An isoleucine on a strand of the target, the Ig-like C2-type domain of human Brother of CDO, lay beneath the light-chain loops of an antibody Fv. The site extended from there across neighbouring strands and into several loops. Every structure described here was computed, as was every verdict on whether a mutation helped, hurt or left binding alone; nothing was measured.

Target sequence: PQVTVQPASTVQKPGGTVILGCVVEPPRMNVTWRLNGKELNGSDDALGVLITHGTLVITALNNHTVGRYQCVARMPAGAVASVPATVT

Starting Fv: VH: QVQLVQSGAEVKKPGASVKVSCKASGYTLTDSFIHWVRQAPGQGLEWMGYINPKYGETKYHQNFKDRVTMTRDTSISTAYMELSRLRSDDTAVYYCARMDLGRNHGPGFAYWGQGTTVTVSS VL: DIVMSQSPSSLSASVGDRVTITCKSSQSNSDNPFISGLLAWYQQKPGKSPKLLIYWLDRLASGVPDRFSGSGSGTDFTLTISSLQPEDFATYYCQQSYNDYTFGQGTKLEIK

Predicted structure:
């Protein structure tokens, strides 16, 4: 697998929306996300983190959701992580 | 089933305050943000702000920030919106709303309260 | 603030017609191509709460018939009803959720 569009680092005010996406080849693979190296277990609506269709949305940025994000694509042959995107 | 049930209609005079409640059932209140949206007669929808019931954090639209307070009481699964220094142009239906928590969730308001009519008249 | 401008403000149509409603954002977000996915469409009938039709730009909400579809990119977004039914006469709103939660001014769809 290959990440062909990297997530973009974002500066946002507290309470603002952040959207991070990545595009992988082959297309339409499910991707997972890491925050500060730790894998996220899908969406967390109480934190305002939505993960769907390879896209991560922080609906209201807060101290729990700032940090370094990576998308991860996995296949039997191995895994590829994106370049980290910093969210502040 | 997820349900948002709001308090009943209110008639207020200019200068007063109104506090509208939104009781959540069918899910845990702290699992999703509660948004408030109003609609003046014959007009469109106007987003007022949100509360994150887990932490009590709020964001208010600039047009309301000096007059609106959003709170919650997790013990009774209820969110509140209070609007002070009412004017006649605050006459509107006030809604609470939230996003869908299911497998098809996304950034749209899938659940709405029934609305609370607030009439501000001299 | 982002302004969402809907067109037309109102229209009349007959059952069976194909109807197109557009929504234009005052701000393009060329640095992040995923932001167009933060668009939703709502239907509202008189005296009722709004009903979510479309989220994530083009995904049907639960229970919404497939005659409704959403599309768009950049600043220009479209809701299409492929074959209008009697229950579709209502007011329609677009909404962006990237910067605040801004609704368009609405499009009233009336029976001809």
């Amino acid at each position: 697998p290959q990440v062909t569009v990297q997530p973009a680092s974002t500066v946002q005010k507290p309470g603002g929306t952040v959207i991070l996406g990545c595009v992988v080849e082959p297309p339409r693979m499910n991707v997972t996300w890491r925050l500060n190296g730790k894998e996220l277990n899908g969406s967390d609506d109480a934190l305002g983190v939505l993960i769907t269709h390879g896209t991560l949305v922080i609906t209201a940025l807060n101290n729990h959701t700032v940090g370094r994000y990576q998308c991860v694509a996995r296949m039997p042959a191995g895994a590829v992580a994106s370049v980290p995107a910093t969210v502040t | 089933q997820v349900q948002l049930v709001q308090s009943g209609a209110e008639v207020k005079k200019p200068g007063a305050s109104v506090k509208v409640s939104c009781k959540a059932s069918g899910y845990t209140l702290t699992d999703s943000f509660i948004h408030w949206v109003r609609q003046a007669p014959g007009q469109g929808l106007e987003w007022m702000g949100y509360i994150n019931p887990k932490y009590g954090e709020t964001k208010y639209h600039q047009n309301f920030k000096d007059r609106v307070t959003m709170t919650r009481d997790t013990s009774i699964s209820t969110a509140y919106m209070e609007l002070s220094r009412l004017r006649s142009d605050d006459t509107a239906v006030y809604y609470c709303a939230r996003m869908d928590l299911g497998r098809n969730h996304g950034p749209g308001f899938a659940y709405w309260g029934q609305g609370t009519t607030v009439t501000v008249s001299s | 603030d982002i302004v969402m401008s809907q067109s037309p403000s109102s229209l009349s149509a007959s059952v069976g017609d194909r109807v197109t409603i557009t929504c234009k954002s005052s701000q393009s977000n060329s640095d992040n191509p995923f932001i167009s996915g933060l668009l939703a469409w709502y239907q509202q009938k008189p005296g009722k709460s709004p009903k979510l039709l479309i989220y994530w730009l083009d995904r049907l909400a639960s229970g919404v018939p497939d005659r409704f579809s959403g599309s768009g990119s950049g600043t220009d977004f479209t809701l299409t009803i492929s074959s209008l039914q009697p229950e579709d006469f209502a007011t329609y709103y677009c909404q962006q959720s990237y910067n605040d939660y801004t609704f368009g001014q609405g499009t009233k769809l009336e029976i001809k």

Residues are numbered sequentially along each chain, without an antibody numbering scheme. In the starting model, light-chain F34, L38 and Y98 surrounded that isoleucine, target I19, while light-chain W56 covered target T52, T55 and V57. The heavy chain mainly faced the loops bearing target S43, D45, A60 and H64. This design was the first lead.

With light-chain F34Y, engagement with the target was predicted to be impaired. In CDR-L1, the phenylalanine had rested against target I19, G21 and C22. Tyrosine added only a hydroxyl, yet the candidate could not be placed reliably on the target. A polar group may have been awkward on this largely nonpolar stretch of strand.

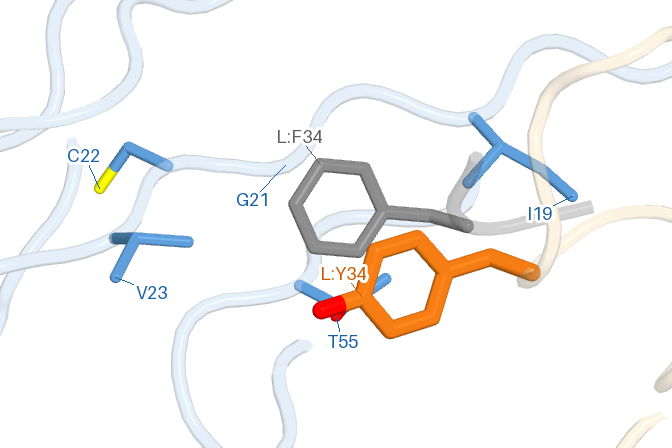
Light-chain F34Y near target I19, G21 and C22, with the old side chain gray, the new one orange and target residues blue. The close-ups each come from a single predicted structure, whose polar contacts are dashed; only those that persist from model to model count as bonds in the text.

For predicted binding, light-chain F34S was detrimental. Serine removed the ring altogether, and no dependable binding arrangement emerged. Because target G21 has no side chain, a broad, flat residue was probably needed to cover the strand there. The phenylalanine stayed.

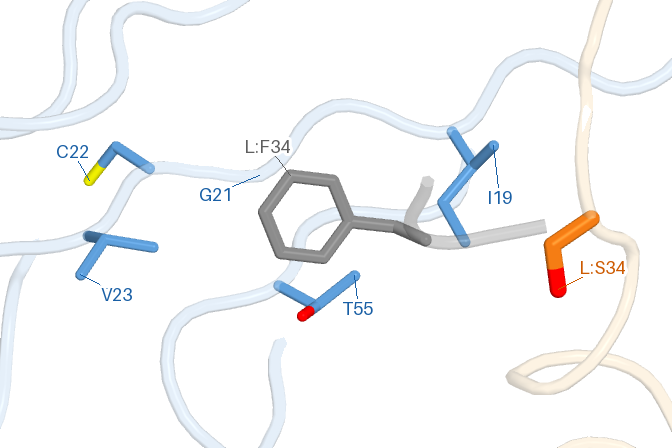
Light-chain F34S, laid onto the earlier design's pose, near target I19, G21 and C22.

Heavy-chain K59S drew a prediction of weaker binding than the current lead. This CDR-H2 lysine had only grazed target G15 and G16, and the serine candidate's position was uncertain. Such a marginal contact did not explain the loss.

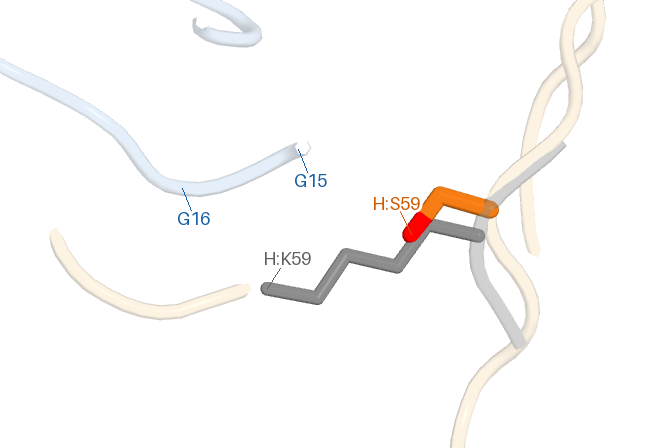
Heavy-chain K59S beside target G15 and G16.

When the binder took on heavy-chain D31N+G106L and light-chain F34Y+R59K, its engagement was expected to suffer. Heavy-chain D31 had lain at the edge of target D45 and A46, and heavy-chain G106 at the edge of target L50. Light-chain R59 had hydrogen-bonded to target H53. No trustworthy complex was obtained. Light-chain F34Y was a plausible contributor, having been unfavorable alone, but the other mutations could not be cleared.

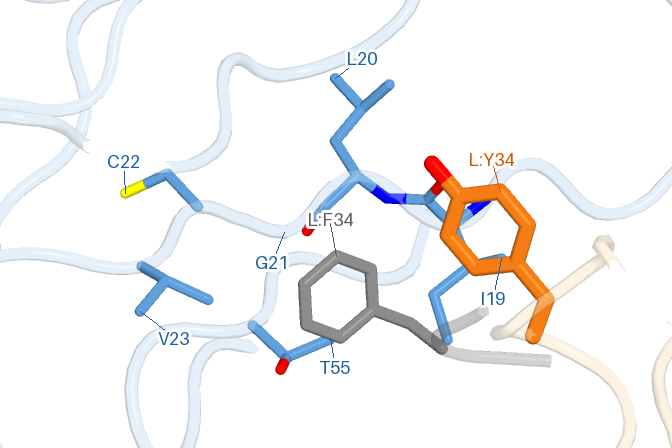
Light-chain F34Y from this candidate, overlaid on the earlier design's pose, with target I19 through V23 and T55.

For binding to the target, heavy-chain F33D was computed to be detrimental. The CDR-H1 ring had lain against target G48 and A60, whereas the aspartate candidate had no well-defined placement. A carboxylate introduced near target D45 may have brought like charges together.

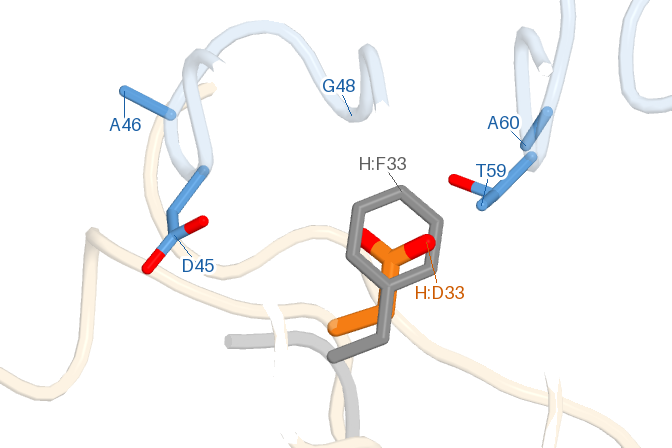
Heavy-chain F33D among target D45, G48 and A60.

Heavy-chain Y50I+L101D with light-chain N32G+L38G weakened predicted binding relative to the current lead. Heavy-chain Y50 and L101 had rested on target A60 and D45, respectively. Light-chain N32 had hydrogen-bonded to the backbone of target I19, and light-chain L38 had covered target I19 and V57. Where this candidate sat remained unclear. The glycines may have left the strands uncovered, and the aspartate may have repelled target D45, but these effects could not be separated.

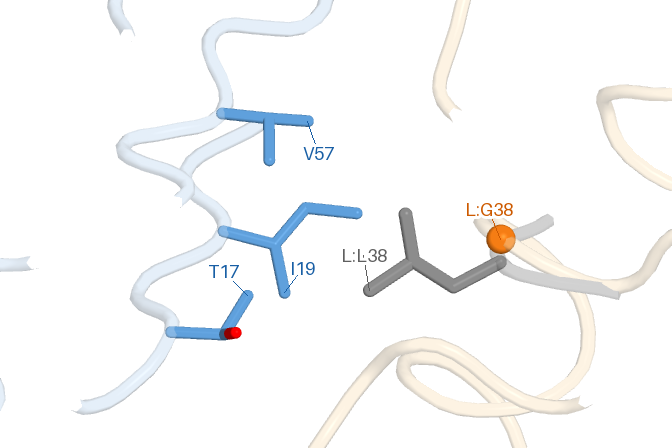
Light-chain L38G, superimposed on the earlier design's pose, with target T17, I19 and V57.

With heavy-chain D31W+K59N+L101H and light-chain F34H, engagement was expected to be impaired. The first two mutations altered residues on the fringe of the interface, while the histidines replaced nonpolar side chains that had lain against target D45 and against target I19, G21 and C22. The model gave no reliable arrangement. A more polar ring at light-chain position 34 may again have been unwelcome, though it was one change among four. The starting design remained the current lead.

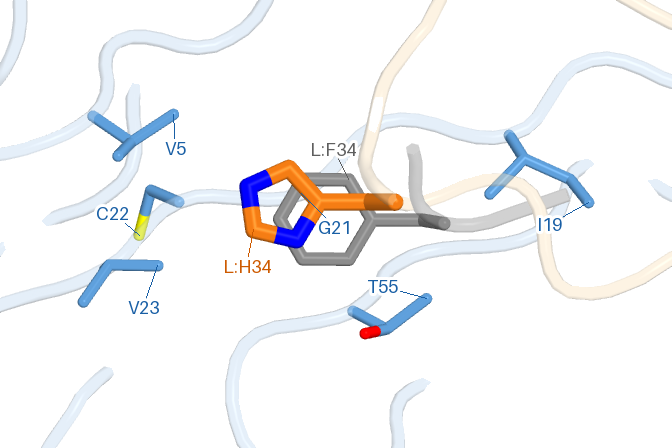
Light-chain F34H near target I19, G21, C22 and V23.

Heavy-chain F33K received a prediction of improved binding relative to the current lead. The lysine gave up the ring's contacts with target G48 and A60 and settled against target D45, forming hydrogen bonds that involved the backbone of each residue. Neighbouring heavy-chain S32 also bonded to D45, while light-chain N32 and F34 gained packing against target I19 and T55, respectively. The contrast with aspartate suggested that a long, positive side chain suited this acidic loop. This candidate became the current lead.

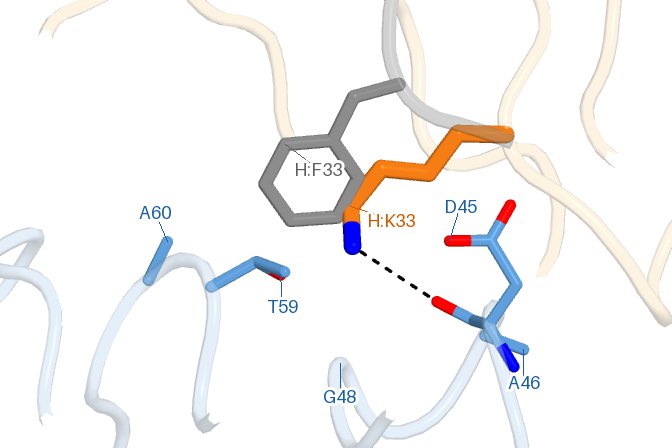
Heavy-chain F33K among target D45, G48 and A60.

With light-chain R59I, engagement was predicted to be preserved. The CDR-L2 arginine had both leaned on and hydrogen-bonded to target H53; isoleucine kept only the packing. Heavy-chain R103 and N104 gained hydrogen bonds to target S43 and H53, while heavy-chain K33 lost its packing against target D45. The arginine's bond was apparently dispensable or compensated for. The mutation was not carried forward.

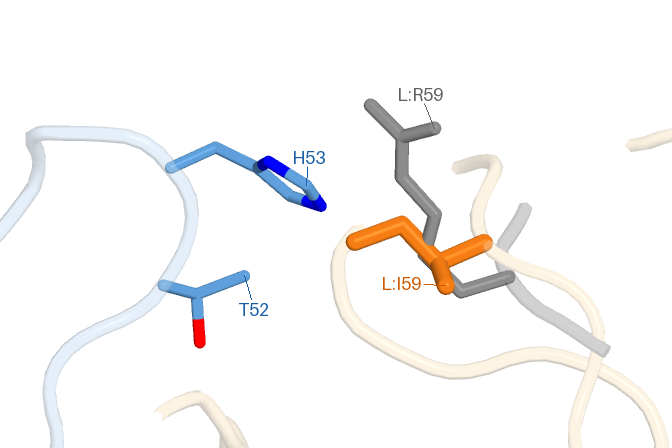
Light-chain R59I next to target T52 and H53.

For modelled binding, heavy-chain K54R+R103I+G106R with light-chain L38H was detrimental. Heavy-chain R54 gained a salt bridge to target D44, and heavy-chain I103 bonded through its backbone to target S43 in place of the arginine's bond to target N41. Neither heavy-chain R106 nor light-chain H38 held a steady contact, so the leucine's cover over target I19 and V57 was gone. The Fv shifted, and heavy-chain K33 and light-chain N32 lost their bonds to the target backbone. Losing the nonpolar leucine may have mattered, although its effect was not isolated.

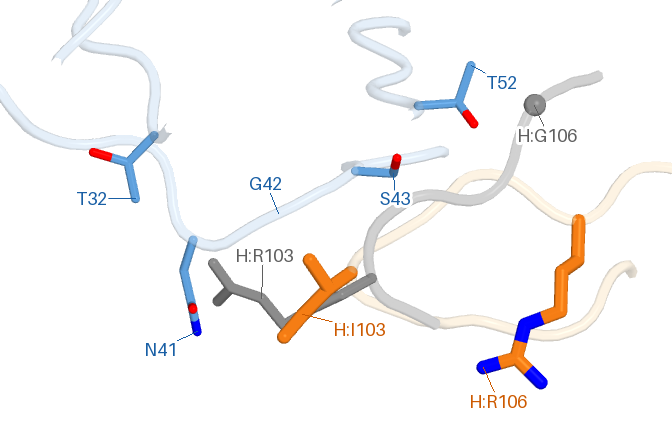
Heavy-chain R103I+G106R with target N41, G42, S43 and T52.

Light-chain Y98F was predicted to bind better than the current lead. Without its hydroxyl, the CDR-L3 ring still lay against target T17 and I19. Its backbone hydrogen bond to T17 disappeared, and adjacent light-chain N99 took up bonding to that residue; heavy-chain K33 lost packing against target D45. The less polar ring may have let the loop settle more favorably. The mutation joined heavy-chain F33K in the current lead.

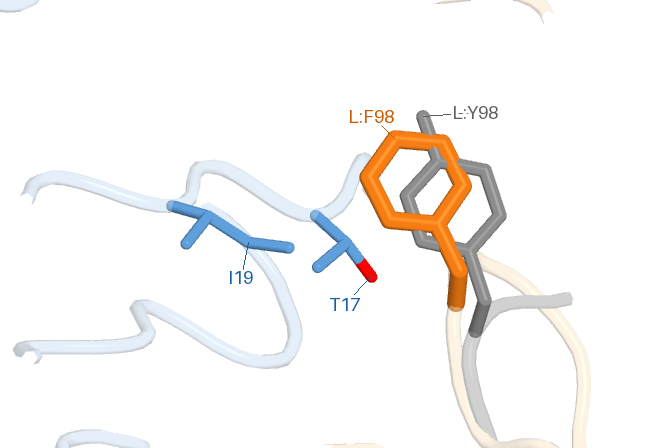
Light-chain Y98F against target T17 and I19.

When the binder took on heavy-chain M99K+L101H+H105Y and light-chain R59Y, its engagement was expected to stay about the same. In CDR-H3, K99 kept the methionine's contact with target L50 and added a salt bridge to target D45. Heavy-chain Y105 replaced a glancing contact with packing against target S43 and L50 and hydrogen bonds to target D45, I51 and T52. However, heavy-chain H101 made no lasting contact, and light-chain Y59 lacked the arginine's bonds to target T52 and H53. Gains and losses may have cancelled, and the current lead was retained.

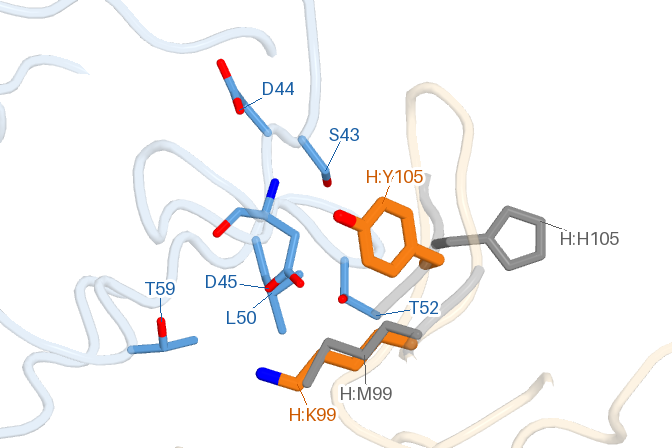
Heavy-chain M99K+H105Y among target S43, D45, L50 and T52.

For predicted binding, heavy-chain M99L+H105G with light-chain I35R+D100T was beneficial. Heavy-chain L99 reached target D45 as well as L50, which methionine had already touched. Heavy-chain G105 exchanged the histidine's loose contacts for a backbone hydrogen bond to target S43, perhaps because glycine let CDR-H3 bend closer. Light-chain R35 lay against target I19 as isoleucine had, light-chain position 100 remained without steady contact, and light-chain W56 gained target I51. No single mutation could be credited, and all four passed into the current lead.

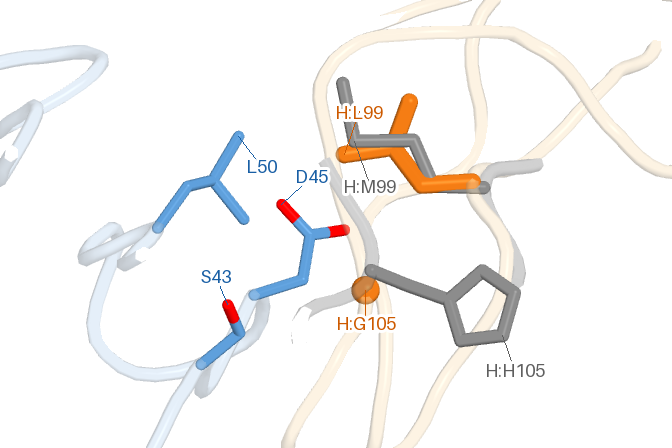
Heavy-chain M99L+H105G with target S43, D45 and L50.

Light-chain G37L left computed binding essentially unchanged relative to the current lead. The CDR-L1 glycine had made no persistent contact, whereas leucine reached target T55. At the same time, light-chain F34 lost contact with target C22 and V23. One patch of packing seemed to have been traded for another, and the glycine was kept.

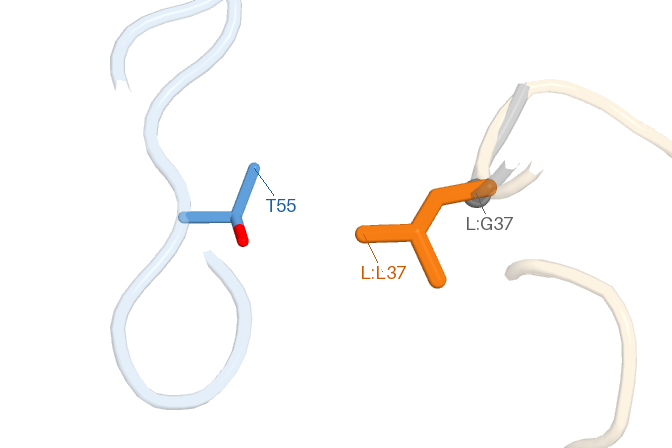
Light-chain G37L beside target T55.

With heavy-chain K33P+E57S and light-chain R59L+N99Y, engagement was predicted to be severely impaired. Heavy-chain K33 had by then been making a salt bridge and hydrogen bonds with target D45 and a hydrogen bond with target T59. Proline offered neither a charge nor a backbone NH. Light-chain R59 and N99 had bonded to target T52 and T17, respectively, while heavy-chain E57 had only brushed target A60 and N62. The candidate could not be positioned with confidence. Loss of the lysine was a likely cause, though not a separately tested one.

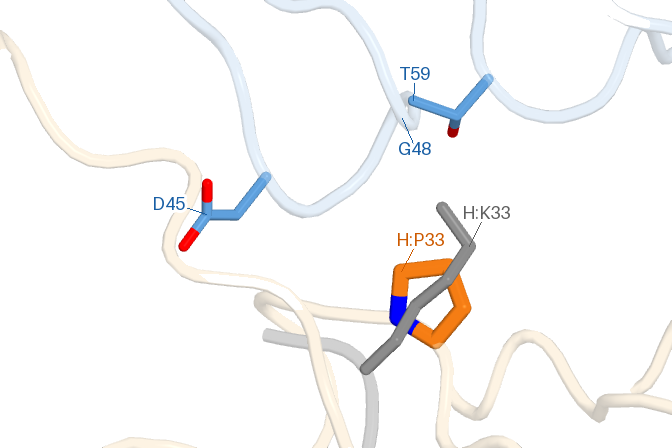
Heavy-chain K33P near target D45, G48 and T59.

For binding to the target, heavy-chain G102S+R103S+G106L with light-chain F34Y was modelled as detrimental. Neither new CDR-H3 serine engaged the target steadily, so the arginine's bonds to target N41 and S43 vanished. Heavy-chain L106 merely skirted target L50, as glycine had, and heavy-chain L99 and G105 lost their holds on target D45 and S43. The light-chain ring moved from target G21, C22 and V23 to I19, G21 and T55. Contacts gained elsewhere apparently did not make up for these changes.

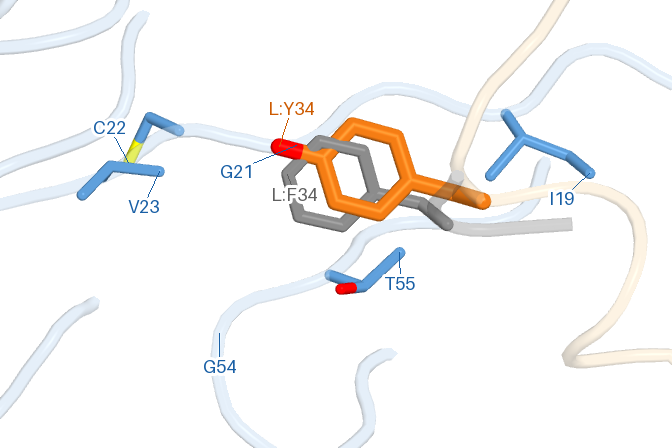
Light-chain F34Y with target I19, G21, C22, V23 and T55.

Heavy-chain Y55V+N104Q with light-chain R35K+F98W drew a prediction of weakened binding relative to the current lead. In CDR-H2, the shorter valine lost the tyrosine's contact with target H64. Heavy-chain Q104 gained packing and a hydrogen bond at target H53, but heavy-chain R103 released target N41 and S43, and heavy-chain L99 left target D45. Both light-chain replacements kept their predecessors' partners. The contacts therefore pointed toward the heavy-chain losses, without identifying one responsible mutation.

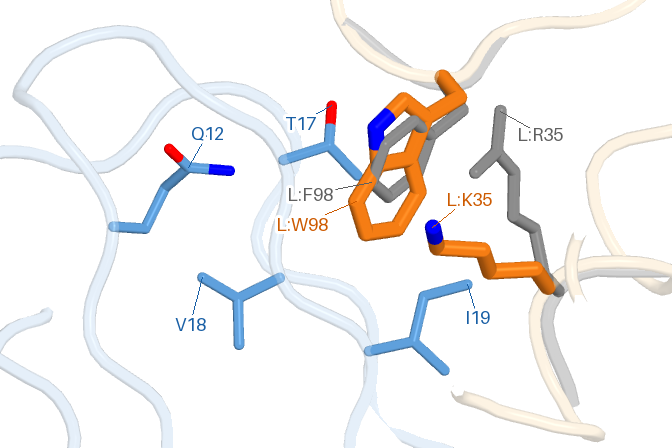
Light-chain R35K+F98W near target T17 and I19.

The best design overall thus carried heavy-chain F33K+M99L+H105G and light-chain I35R+Y98F+D100T. It was predicted to bind far better than the starting Fv, and its interface was modelled with moderate confidence.

Final Fv: VH: QVQLVQSGAEVKKPGASVKVSCKASGYTLTDSKIHWVRQAPGQGLEWMGYINPKYGETKYHQNFKDRVTMTRDTSISTAYMELSRLRSDDTAVYYCARLDLGRNGGPGFAYWGQGTTVTVSS VL: DIVMSQSPSSLSASVGDRVTITCKSSQSNSDNPFRSGLLAWYQQKPGKSPKLLIYWLDRLASGVPDRFSGSGSGTDFTLTISSLQPEDFATYYCQQSFNTYTFGQGTKLEIK

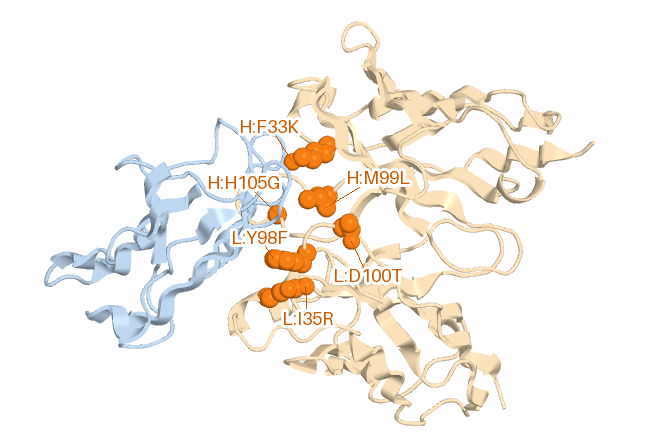
The whole final complex, with the target pale blue, the binder pale orange and side chains that differ from the start as orange spheres.

On the target's loops, the predictions favored a long, positive side chain at heavy-chain position 33, facing target D45 and supported by heavy-chain S32. In the preferred CDR-H3, L99 lay against target D45 and L50, R103 bonded to target N41 and S43, and G105 offered its backbone to S43. Heavy-chain Y55 supplied a ring for target H64. The evidence for these last four positions came only from combined mutations.

On the strands, the predictions favored nonpolar cover: phenylalanine at light-chain position 34 over target G21 to V23, phenylalanine at light-chain position 98 against target T17 and I19, and light-chain L38 and W56 around target V57. Light-chain position 59 tolerated isoleucine. The changes to avoid were an acid at heavy-chain position 33, a small or more polar residue at light-chain position 34, serine in place of heavy-chain K59, and combinations that loosened the hold on the target loop from N41 to D45.